# Side-chain swaps in a minibinder against UPF0122 protein SAMN04488123_104190

Target, UPF0122 protein SAMN04488123_104190: MRMNALFDFYHPLLTEKQRNYLHLYYYDDYSLGEISENFNVSRQAVYDNIRRSEQVLEEYEAKLRLDERYRQRQQLYQKLREEADASTSPAFFSIIDALERSEE

Starting minibinder, 78 residues: MSPESEKRIIEMLLELYESLVMSADPGDLEHLFKVAGAREGLVKIVSEGSDSPDIKAFAKSVLEKMDSLVSDWLRRNS

Co-folded model of the target and the binder:
Amino acid sequence: MRMNALFDFYHPLLTEKQRNYLHLYYYDDYSLGEISENFNVSRQAVYDNIRRSEQVLEEYEAKLRLDERYRQRQQLYQKLREEADASTSPAFFSIIDALERSEE
Amino acid sequence: MSPESEKRIIEMLLELYESLVMSADPGDLEHLFKVAGAREGLVKIVSEGSDSPDIKAFAKSVLEKMDSLVSDWLRRNS
């Protein structure tokens, strides 16, 4: 899901409040009401914070493009394996496997 | 492996390298290892692949481009 991907890249750049609300909402499946209760704020305040935080994540992605470049690399790893054949060195495949694994 | 396939692999390794450099955070040693790994992949393919002068010349030009991307990145982040 797009917001989970952006959060994974950019959560260190969010405020603690933004990070907590988005994590509860997208990873822990908390409702707006449940978050509202946890933080003793209105549901509207929770909703507004989440929407603003999503916009901040999109602004970071527009400038830094970390998710877009990551997706490009995932396609390249697949294409490299498809282009390599049985005559290709096992060492090459090991290098590609190590690179792909390092991005997990 | 055909010369056409070798050329496509070399081009994809350049794309991979460029993407890694553009995503690099200064001082991120893990990222520098990824960048080095992509270059190592190209060197390995050439050393174990075709002896074609055309492929070797192309690989050399790609290695020079890779090195230029890192030099530019270091200048921006020094």
């Amino acid at each position: 899901m797009r917001m989970n991907a952006l959060f994974d890249f950019y959560h260190p750049l969010l405020t603690e409040k933004q990070r907590n609300y988005l994590h509860l909402y997208y990873y822990d499946d908390y409702s707006l009401g449940e978050i509202s209760e946890n933080f003793n704020v209105s549901r509207q305040a929770v909703y507004d914070n989440i929407r603003r935080s999503e916009q901040v994540l999109e602004e970071y992605e527009a400038k830094l493009r970390l998710d877009e470049r990551y997706r490009q690399r995932q396609q390249l790893y697949q294409k490299l394996r498809e282009e390599a054949d049985a005559s290709t060195s096992p060492a090459f495949f090991s290098i590609i496997d190590a690179l792909e694994r390092s991005e997990e | 492996m055909s010369p056409e396939s070798e050329k496509r692999i070399i081009e994809m390794l350049l794309e991979l390298y460029e993407s890694l450099v553009m995503s690099a955070d200064p001082g991120d040693l893990e990222h520098l290892f990824k960048v080095a790994g992509a270059r190592e992949g190209l060197v390995k393919i050439v050393s174990e692949g075709s002896d074609s002068p055309d492929i070797k010349a192309f690989a050399k030009s790609v290695l020079e481009k890779m090195d230029s991307l890192v030099s530019d990145w270091l200048r921006r982040n020094s």

The site was a mostly helical target surface, with nonpolar residues such as Leu76, Leu80, Phe92, Ile95 and Leu99 alongside charged Arg69, Arg73, Glu83 and Glu103. The binder met it with helices 1 and 2. All structures and outcomes here were computed, not measured.

Each step swapped binder residues in the parent, meaning the best design up to that point, and was compared with it. Swaps were carried forward only where stated.

## Step 1: p.Arg8Pro/p.Ile9Val

For p.Arg8Pro/p.Ile9Val, binding was expected to be far weaker than the parent's. In helix 1, Arg8 had formed a salt bridge with target Glu83, and Ile9 had rested against target Leu80, Glu83 and Phe92. The variant could not be placed reliably. Proline may have disrupted the helix, although the smaller valine could also have contributed.

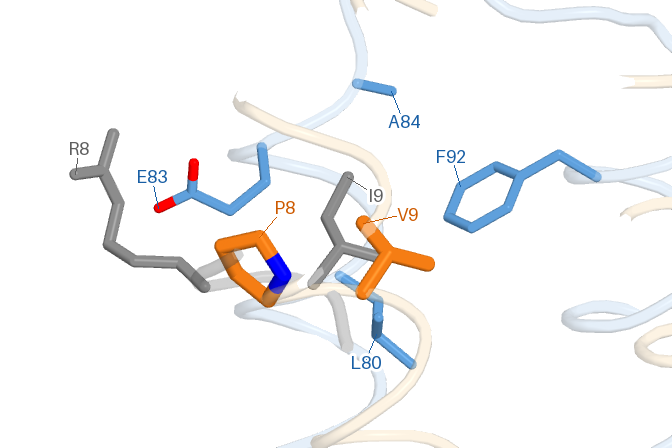
The p.Arg8Pro/p.Ile9Val swaps, with old side chains gray, new ones orange, and target Leu80, Glu83, Ala84 and Phe92 blue. The close-ups each come from a single predicted structure, whose polar contacts are dashed; some don't hold up in repeat predictions, and the text doesn't count them.

## Step 2: p.Met12Leu/p.Met22Glu

The prediction for p.Met12Leu/p.Met22Glu was essentially unchanged binding. In helix 1, the shorter Leu12 kept methionine's contacts with target Lys79 and Leu80 but lost Leu76 and Glu83. Binder Glu22 still lay against target Arg69 and added a salt bridge. The effects may have been small or may have cancelled.

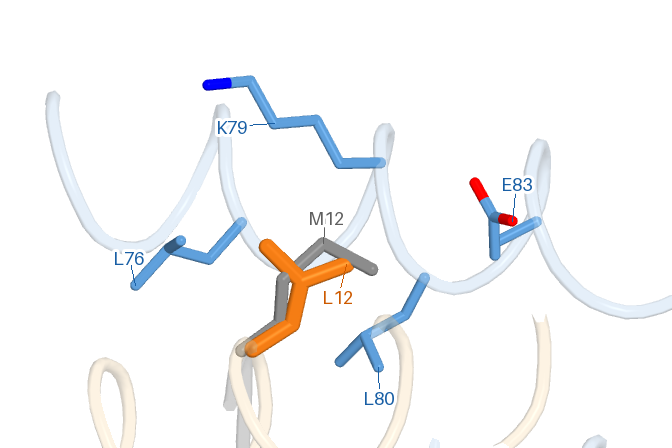
The p.Met12Leu swap with target Leu76, Lys79, Leu80 and Glu83.

## Step 3: p.Glu15Phe/p.Leu16Phe

The modelled effect of p.Glu15Phe/p.Leu16Phe on affinity was severely detrimental. Midway along helix 1, Glu15 had touched target Leu76, and Leu16 had fitted against target Arg73 and Tyr77. No dependable binding arrangement emerged afterwards. The adjacent aromatic rings may have been too bulky, but neither was tested alone.

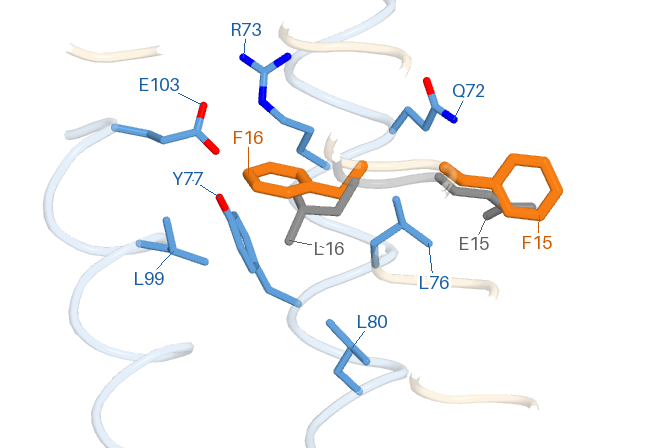
The p.Glu15Phe/p.Leu16Phe variant laid onto the parent's pose, near target Arg73, Leu76 and Tyr77.

## Step 4: p.Leu13Arg/p.Glu15Arg

With p.Leu13Arg/p.Glu15Arg, predicted binding was sharply down. Leu13 and Glu15 of helix 1 had contacted target Leu80 and Leu76, respectively, and the variant's position on the target was uncertain. Burying arginine's charge where leucine had sat was plausibly costly, as was adding positive charge near an arginine-rich target helix.

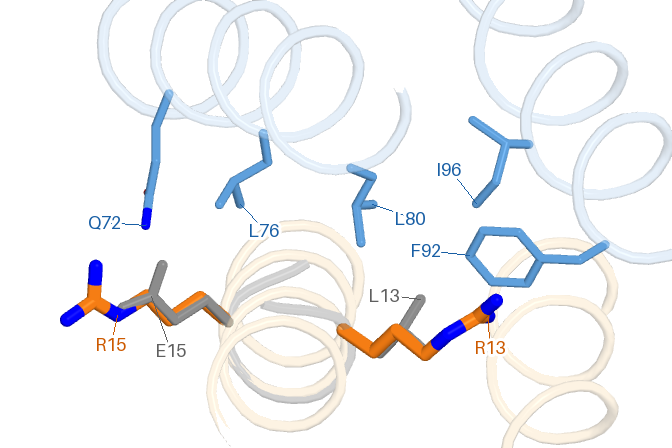
The p.Leu13Arg/p.Glu15Arg variant overlaid on the parent's pose, near target Leu76, Leu80 and Phe92.

## Step 5: p.Met1Ser/p.Met12Leu

The p.Met1Ser/p.Met12Leu change was computed to be roughly neutral for binding. The binder's first residue, in a loop, kept its hydrogen bond to target Ser87, a backbone interaction needing no particular side chain. Leu12 again lost target Leu76 and Glu83. Binder Ser5 traded packing against target Glu83 for a hydrogen bond to its backbone, and Ile9 lost target Leu80. As in step 2, leucine appeared tolerable at position 12.

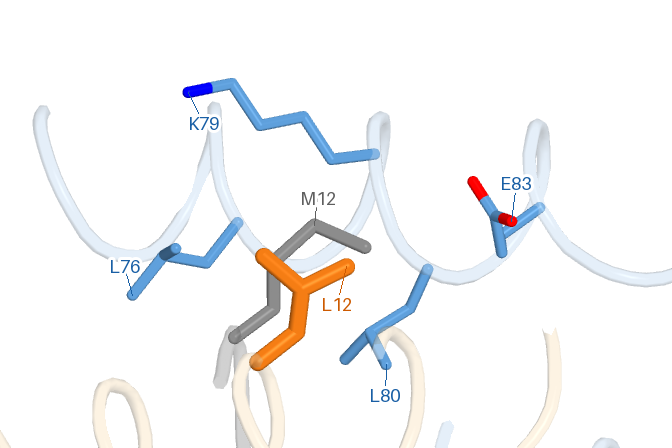
The p.Met12Leu swap beside target Leu76, Lys79, Leu80 and Glu83.

## Step 6: p.Ser19Ala/p.Met22Glu

Relative to the parent, p.Ser19Ala/p.Met22Glu was predicted to be detrimental to binding. Ser19 in helix 1 had hydrogen-bonded to target Arg73 and the backbone of Arg69. Alanine, lacking a hydroxyl, merely touched Arg73, and binder Ser23 also lost its hydrogen bond there. Glu22 replaced packing against target Arg69 with a salt bridge. Since step 2 had tolerated Glu22, the missing hydrogen bonds were the likelier cause.

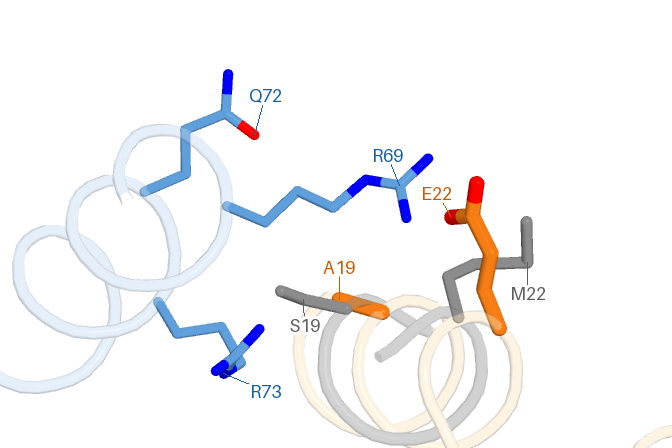
The p.Ser19Ala/p.Met22Glu swaps with target Arg69, Gln72 and Arg73.

## Step 7: p.Ile9Leu/p.Met22Glu/p.Glu30Trp

The p.Ile9Leu/p.Met22Glu/p.Glu30Trp variant was expected to bind more weakly than the parent. Leu9 kept target Leu80 and Phe92 but lost Glu83, while Glu22 exchanged packing for a backbone hydrogen bond to target Arg69. Position 30, in helix 2, made no lasting target contact before or after.

Helix 1 seemed to shift: Ile10, Leu13 and Leu16 gained nonpolar contacts, whereas Ser5 lost target Glu83 and Met12 lost target Leu76. Leucine's different branching was one possible cause.

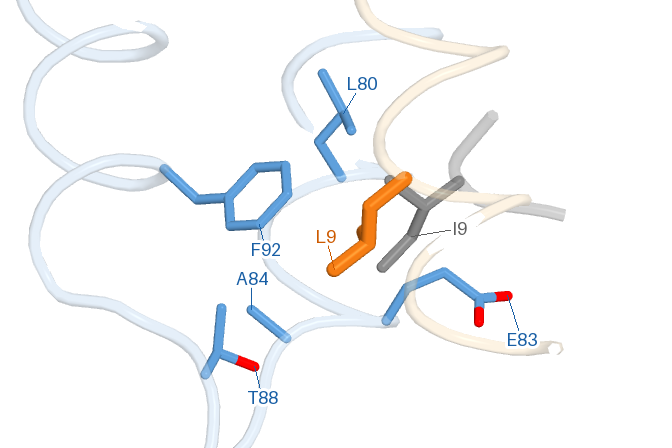
The p.Ile9Leu swap with target Leu80, Glu83 and Phe92.

## Step 8: p.Arg8Lys/p.Leu69Ile/p.Val70Leu

The prediction for p.Arg8Lys/p.Leu69Ile/p.Val70Leu was enhanced binding, and the variant became the parent. Lys8 stayed against target Glu83 without arginine's salt bridge, while binder Arg39 gained one with target Glu103. Binder positions 69 and 70, in helix 3, had no persistent target contact in either design. They may have altered the binder's internal packing, but the contacts did not clearly explain the gain.

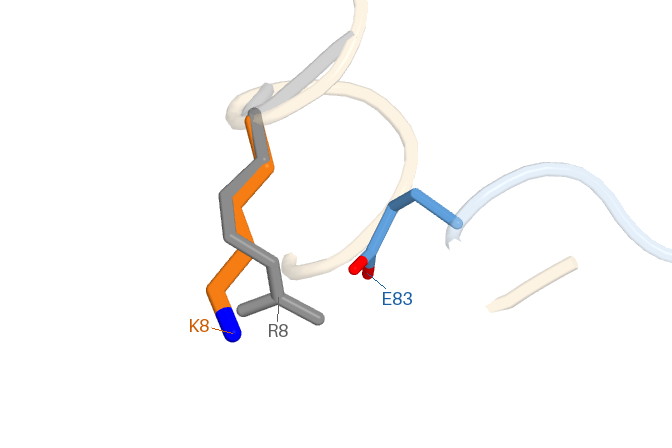
The p.Arg8Lys swap with target Glu83.

## Step 9: p.Ser5Ala/p.Ile9Leu/p.Leu42Ala

The computed effect of p.Ser5Ala/p.Ile9Leu/p.Leu42Ala on affinity was detrimental. In helix 1, Ala5 lost serine's hydrogen bond to target Glu83 and only grazed that residue, while Leu9 kept isoleucine's partners. In helix 2, Ala42 retained target Phe92 and Ile95 but no longer reached Ile96. Binder Met1 also lost its bond to target Ser87. A looser start to helix 1 was plausible, though no swap was isolated.

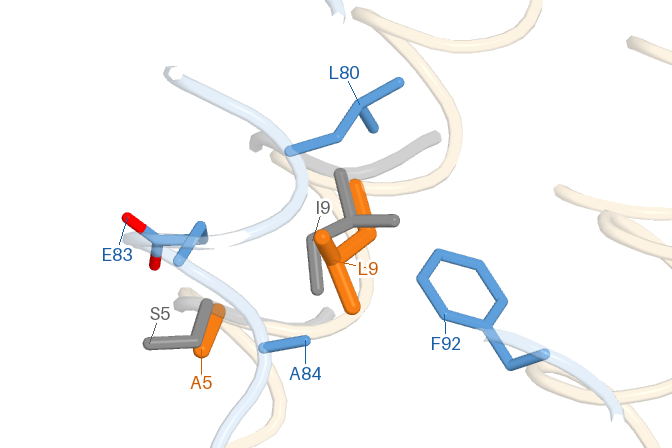
The p.Ser5Ala/p.Ile9Leu swaps with target Leu80, Glu83, Ala84 and Phe92.

## Step 10: p.Arg39Lys/p.Leu42Pro

With p.Arg39Lys/p.Leu42Pro, predicted binding was up, and both helix 2 swaps were carried forward. Lys39 kept target Leu99 but gave up arginine's hydrogen bond to Tyr77 and salt bridge with Glu103. Pro42 touched target Phe92 and Ile95 but lost Ile96. Binder Leu20 gained target Glu103, and Met1 lost its bond to target Ser87.

These changes, mostly losses, did not explain the improvement. Proline often strains helices, but its compact, rigid ring may have suited this spot.

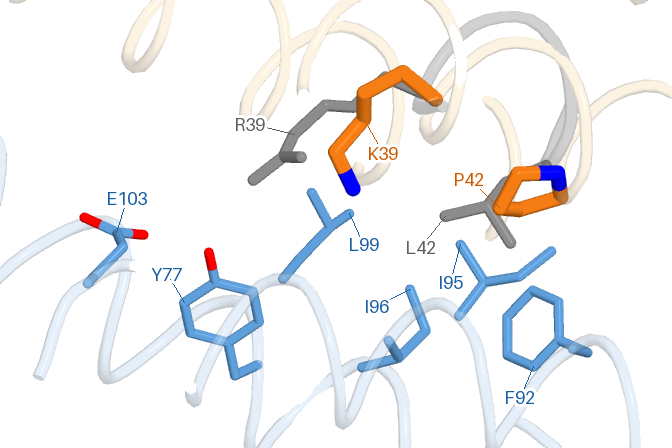
The p.Arg39Lys/p.Leu42Pro swaps with target Tyr77, Phe92, Ile95, Ile96, Leu99 and Glu103.

## Step 11: p.Ala38Val/p.Ile45Met

The p.Ala38Val/p.Ile45Met change was modelled as about neutral for binding. In helix 2, position 38 switched from target Leu99 to Ile95. The longer Met45 kept target Ala91 and Phe92 and also reached Ile95. This nonpolar patch apparently accepted either set of hydrophobic side chains.

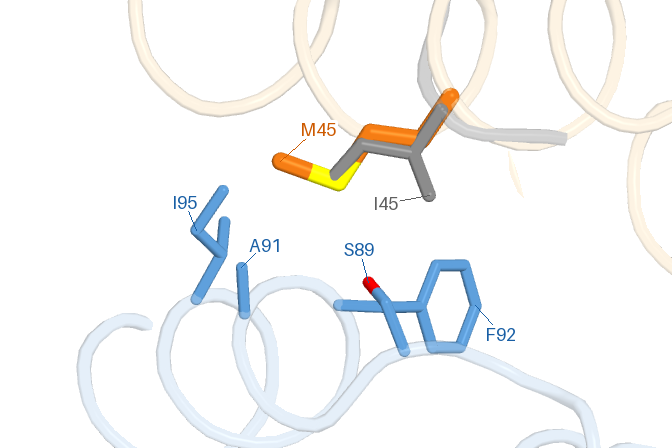
The p.Ile45Met swap with target Ser89, Ala91, Phe92 and Ile95.

## Step 12: p.Ser5Lys/p.Met12Leu/p.Pro42Leu

Relative to the parent, p.Ser5Lys/p.Met12Leu/p.Pro42Leu was predicted to impair binding. Despite its complementary charge, Lys5 only brushed target Glu83 and Asp85, and serine's hydrogen bond disappeared. Leu12 again lost target Leu76 and Glu83. Leu42 regained target Ile96, and binder Val35 picked up target Leu99. Because Leu12 had been tolerated earlier, removing Ser5 or Pro42 seemed the likelier cause.

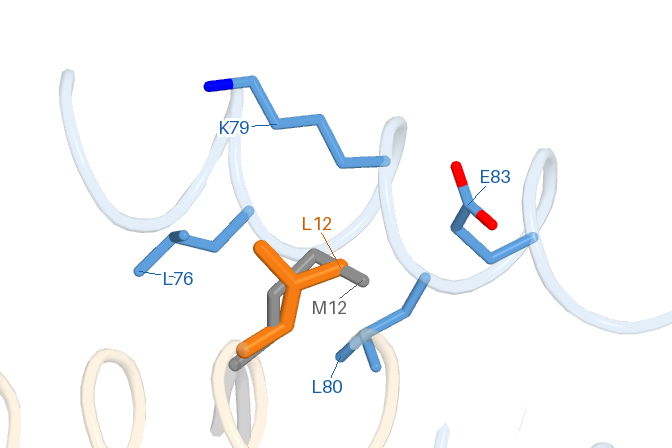
The p.Met12Leu swap among target Leu76, Lys79, Leu80 and Glu83.

## Step 13: p.Leu20Gln/p.Met22Glu/p.Lys39Ile

For p.Leu20Gln/p.Met22Glu/p.Lys39Ile, binding was expected to be much weaker than the parent's. Leu20 in helix 1 had leaned on target Arg73 and Glu103; glutamine kept Arg73 and hydrogen-bonded to Tyr77 and Glu103. Glu22 added a salt bridge and a backbone hydrogen bond to target Arg69. Ile39 kept target Leu99, which binder Val35 also reached.

However, binder Ile45 lost target Ala91 and Phe92, and Ile9 lost target Ala84. The new polar bonds may not have repaid the lost packing and the cost of shedding water.

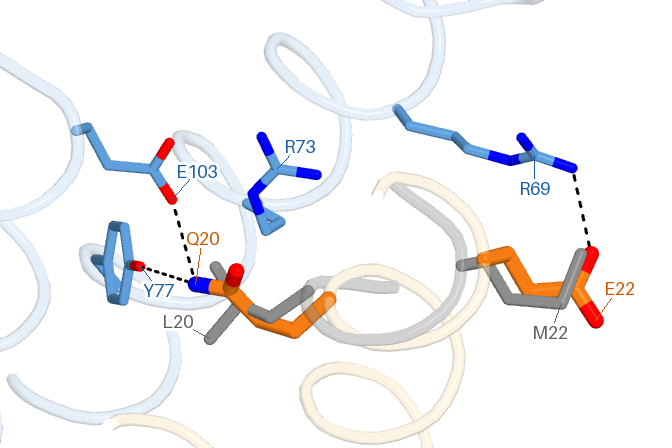
The p.Leu20Gln/p.Met22Glu swaps with target Arg69, Arg73, Tyr77 and Glu103.

## Step 14: p.Lys8Arg/p.Lys39Val

The prediction for p.Lys8Arg/p.Lys39Val was stronger binding, making this variant the parent. Arg8 restored the salt bridge with target Glu83. Val39 kept lysine's contact with target Leu99 and was joined there by binder Val35, while Leu20 lost target Glu103. Both the charge pairing and a nonpolar partner for Leu99 could have helped, and their contributions were not separated.

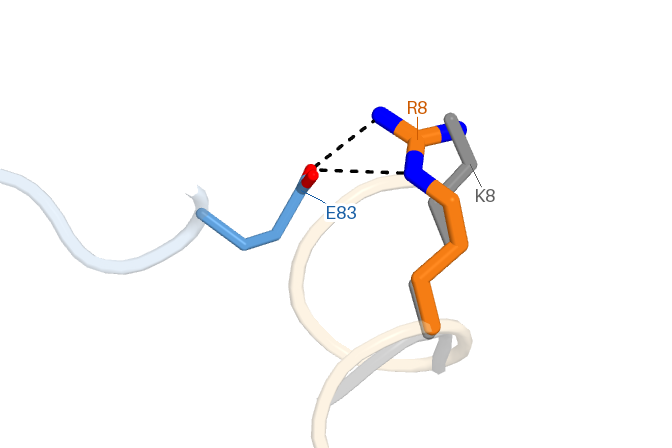
The p.Lys8Arg swap with target Glu83.

## Step 15: p.Arg8Tyr/p.Leu16Ile

The modelled effect of p.Arg8Tyr/p.Leu16Ile on affinity was strongly detrimental. Uncharged Tyr8 touched target Glu83 without a salt bridge. Ile16 kept target Tyr77 but left Arg73 for Leu76 and Leu80. Binder Ile9, Met12 and Leu13 lost target Ala84, Glu83 and Leu80, respectively, although Met1 gained target Ser87. Step 8 had shown the salt bridge to be dispensable, so tyrosine's bulk or isoleucine's branching may have unseated helix 1.

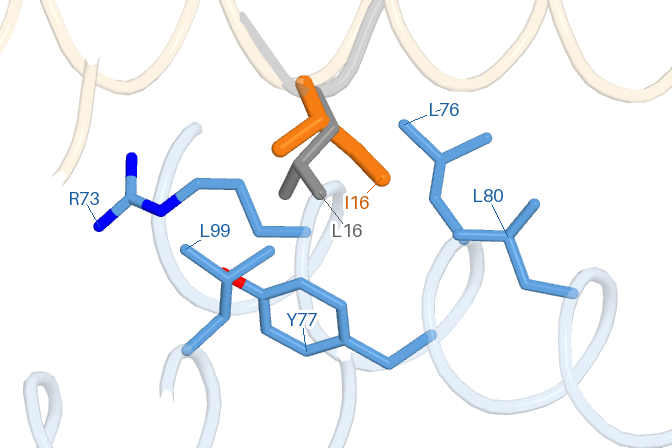
The p.Leu16Ile swap with target Arg73, Leu76, Tyr77 and Leu80.

## Step 16: p.Arg8Gln/p.Leu16Met/p.Val46Ile

With p.Arg8Gln/p.Leu16Met/p.Val46Ile, computed binding fell steeply. In the parent, Arg8 had paired with target Glu83, Leu16 had met target Arg73 and Tyr77, and Val46 in helix 2 had touched target Phe92. The variant gave no trustworthy complex, so its contacts were unknown. Together with steps 3 and 15, the result suggested a preference for leucine's shape at position 16, without isolating it.

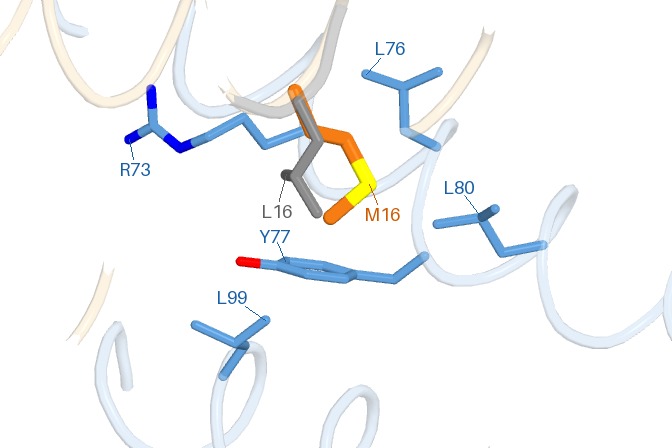
The p.Leu16Met swap laid onto the parent's pose, near target Arg73, Leu76, Tyr77 and Leu80.

## Step 17: p.Ser19Ile/p.Met22Trp

The p.Ser19Ile/p.Met22Trp change was predicted to hurt binding greatly. Ile19 still touched target Arg73 but lost serine's hydrogen bonds to it and to Arg69, and binder Ser23 again lost its bond to Arg73. Trp22 lay against target Arg69 as methionine had. Binder Leu16 gained target Leu76, while Val35 lost target Leu99. As in step 6, the missing hydroxyl probably mattered, perhaps compounded here by bulk.

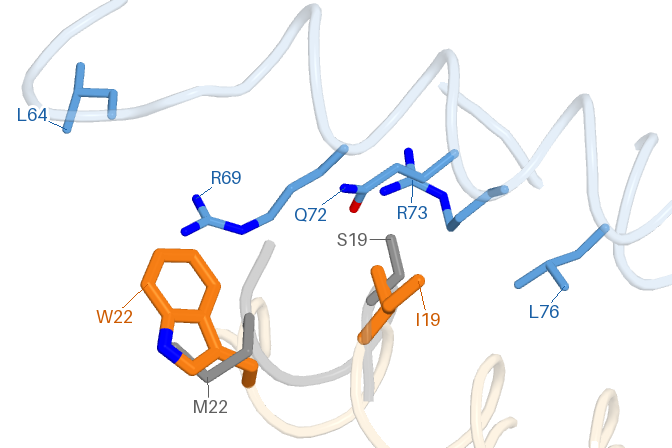
The p.Ser19Ile/p.Met22Trp swaps with target Arg69, Gln72, Arg73 and Leu76.

## The best design

The step 14 variant was the best overall and was predicted to bind far better than the start. Its net changes were p.Arg39Val/p.Leu42Pro/p.Leu69Ile/p.Val70Leu, position 8 having returned to arginine, and its interface was modelled with confidence.

Final sequence: MSPESEKRIIEMLLELYESLVMSADPGDLEHLFKVAGAVEGPVKIVSEGSDSPDIKAFAKSVLEKMDSILSDWLRRNS

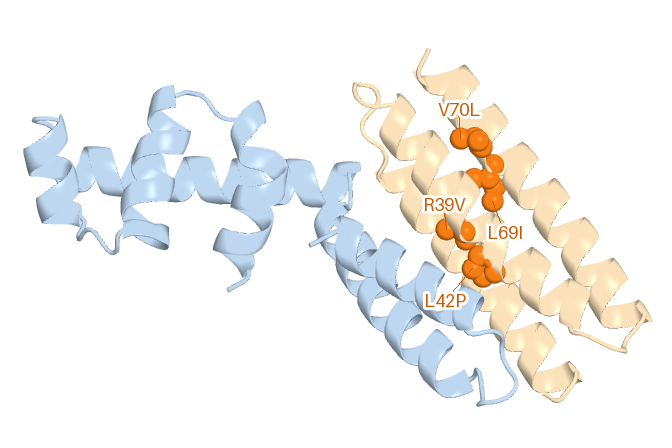
The whole final complex, with the target pale blue, the binder pale orange and side chains differing from the start as orange spheres.

## What this target wants from a binder

Swaps always came in groups, so preferences at single positions remained inferences. On binder helix 1, the predictions favored a nonpolar strip of Ile9, Met12, Leu13, Leu16 and Leu20 along target Arg73, Leu76, Tyr77, Leu80 and Phe92, with leucine also acceptable at position 12. Polar anchors flanked it: Ser5 and a basic residue at position 8 faced target Glu83, while Ser19 and Ser23 hydrogen-bonded to target Arg73.

On helix 2, the predictions favored nonpolar side chains, with Val35, Ala38 and Val39 around target Leu99, and Pro42, Ile45 and Val46 around target Phe92. Positions 38 and 45 allowed some variation.

The predictions disfavored variants that replaced Ser5, Ile9, Leu16 or Ser19, put proline into helix 1, or placed charged or polar side chains at positions 13 or 20. Extra salt bridges and hydrogen bonds were no guarantee of stronger predicted binding.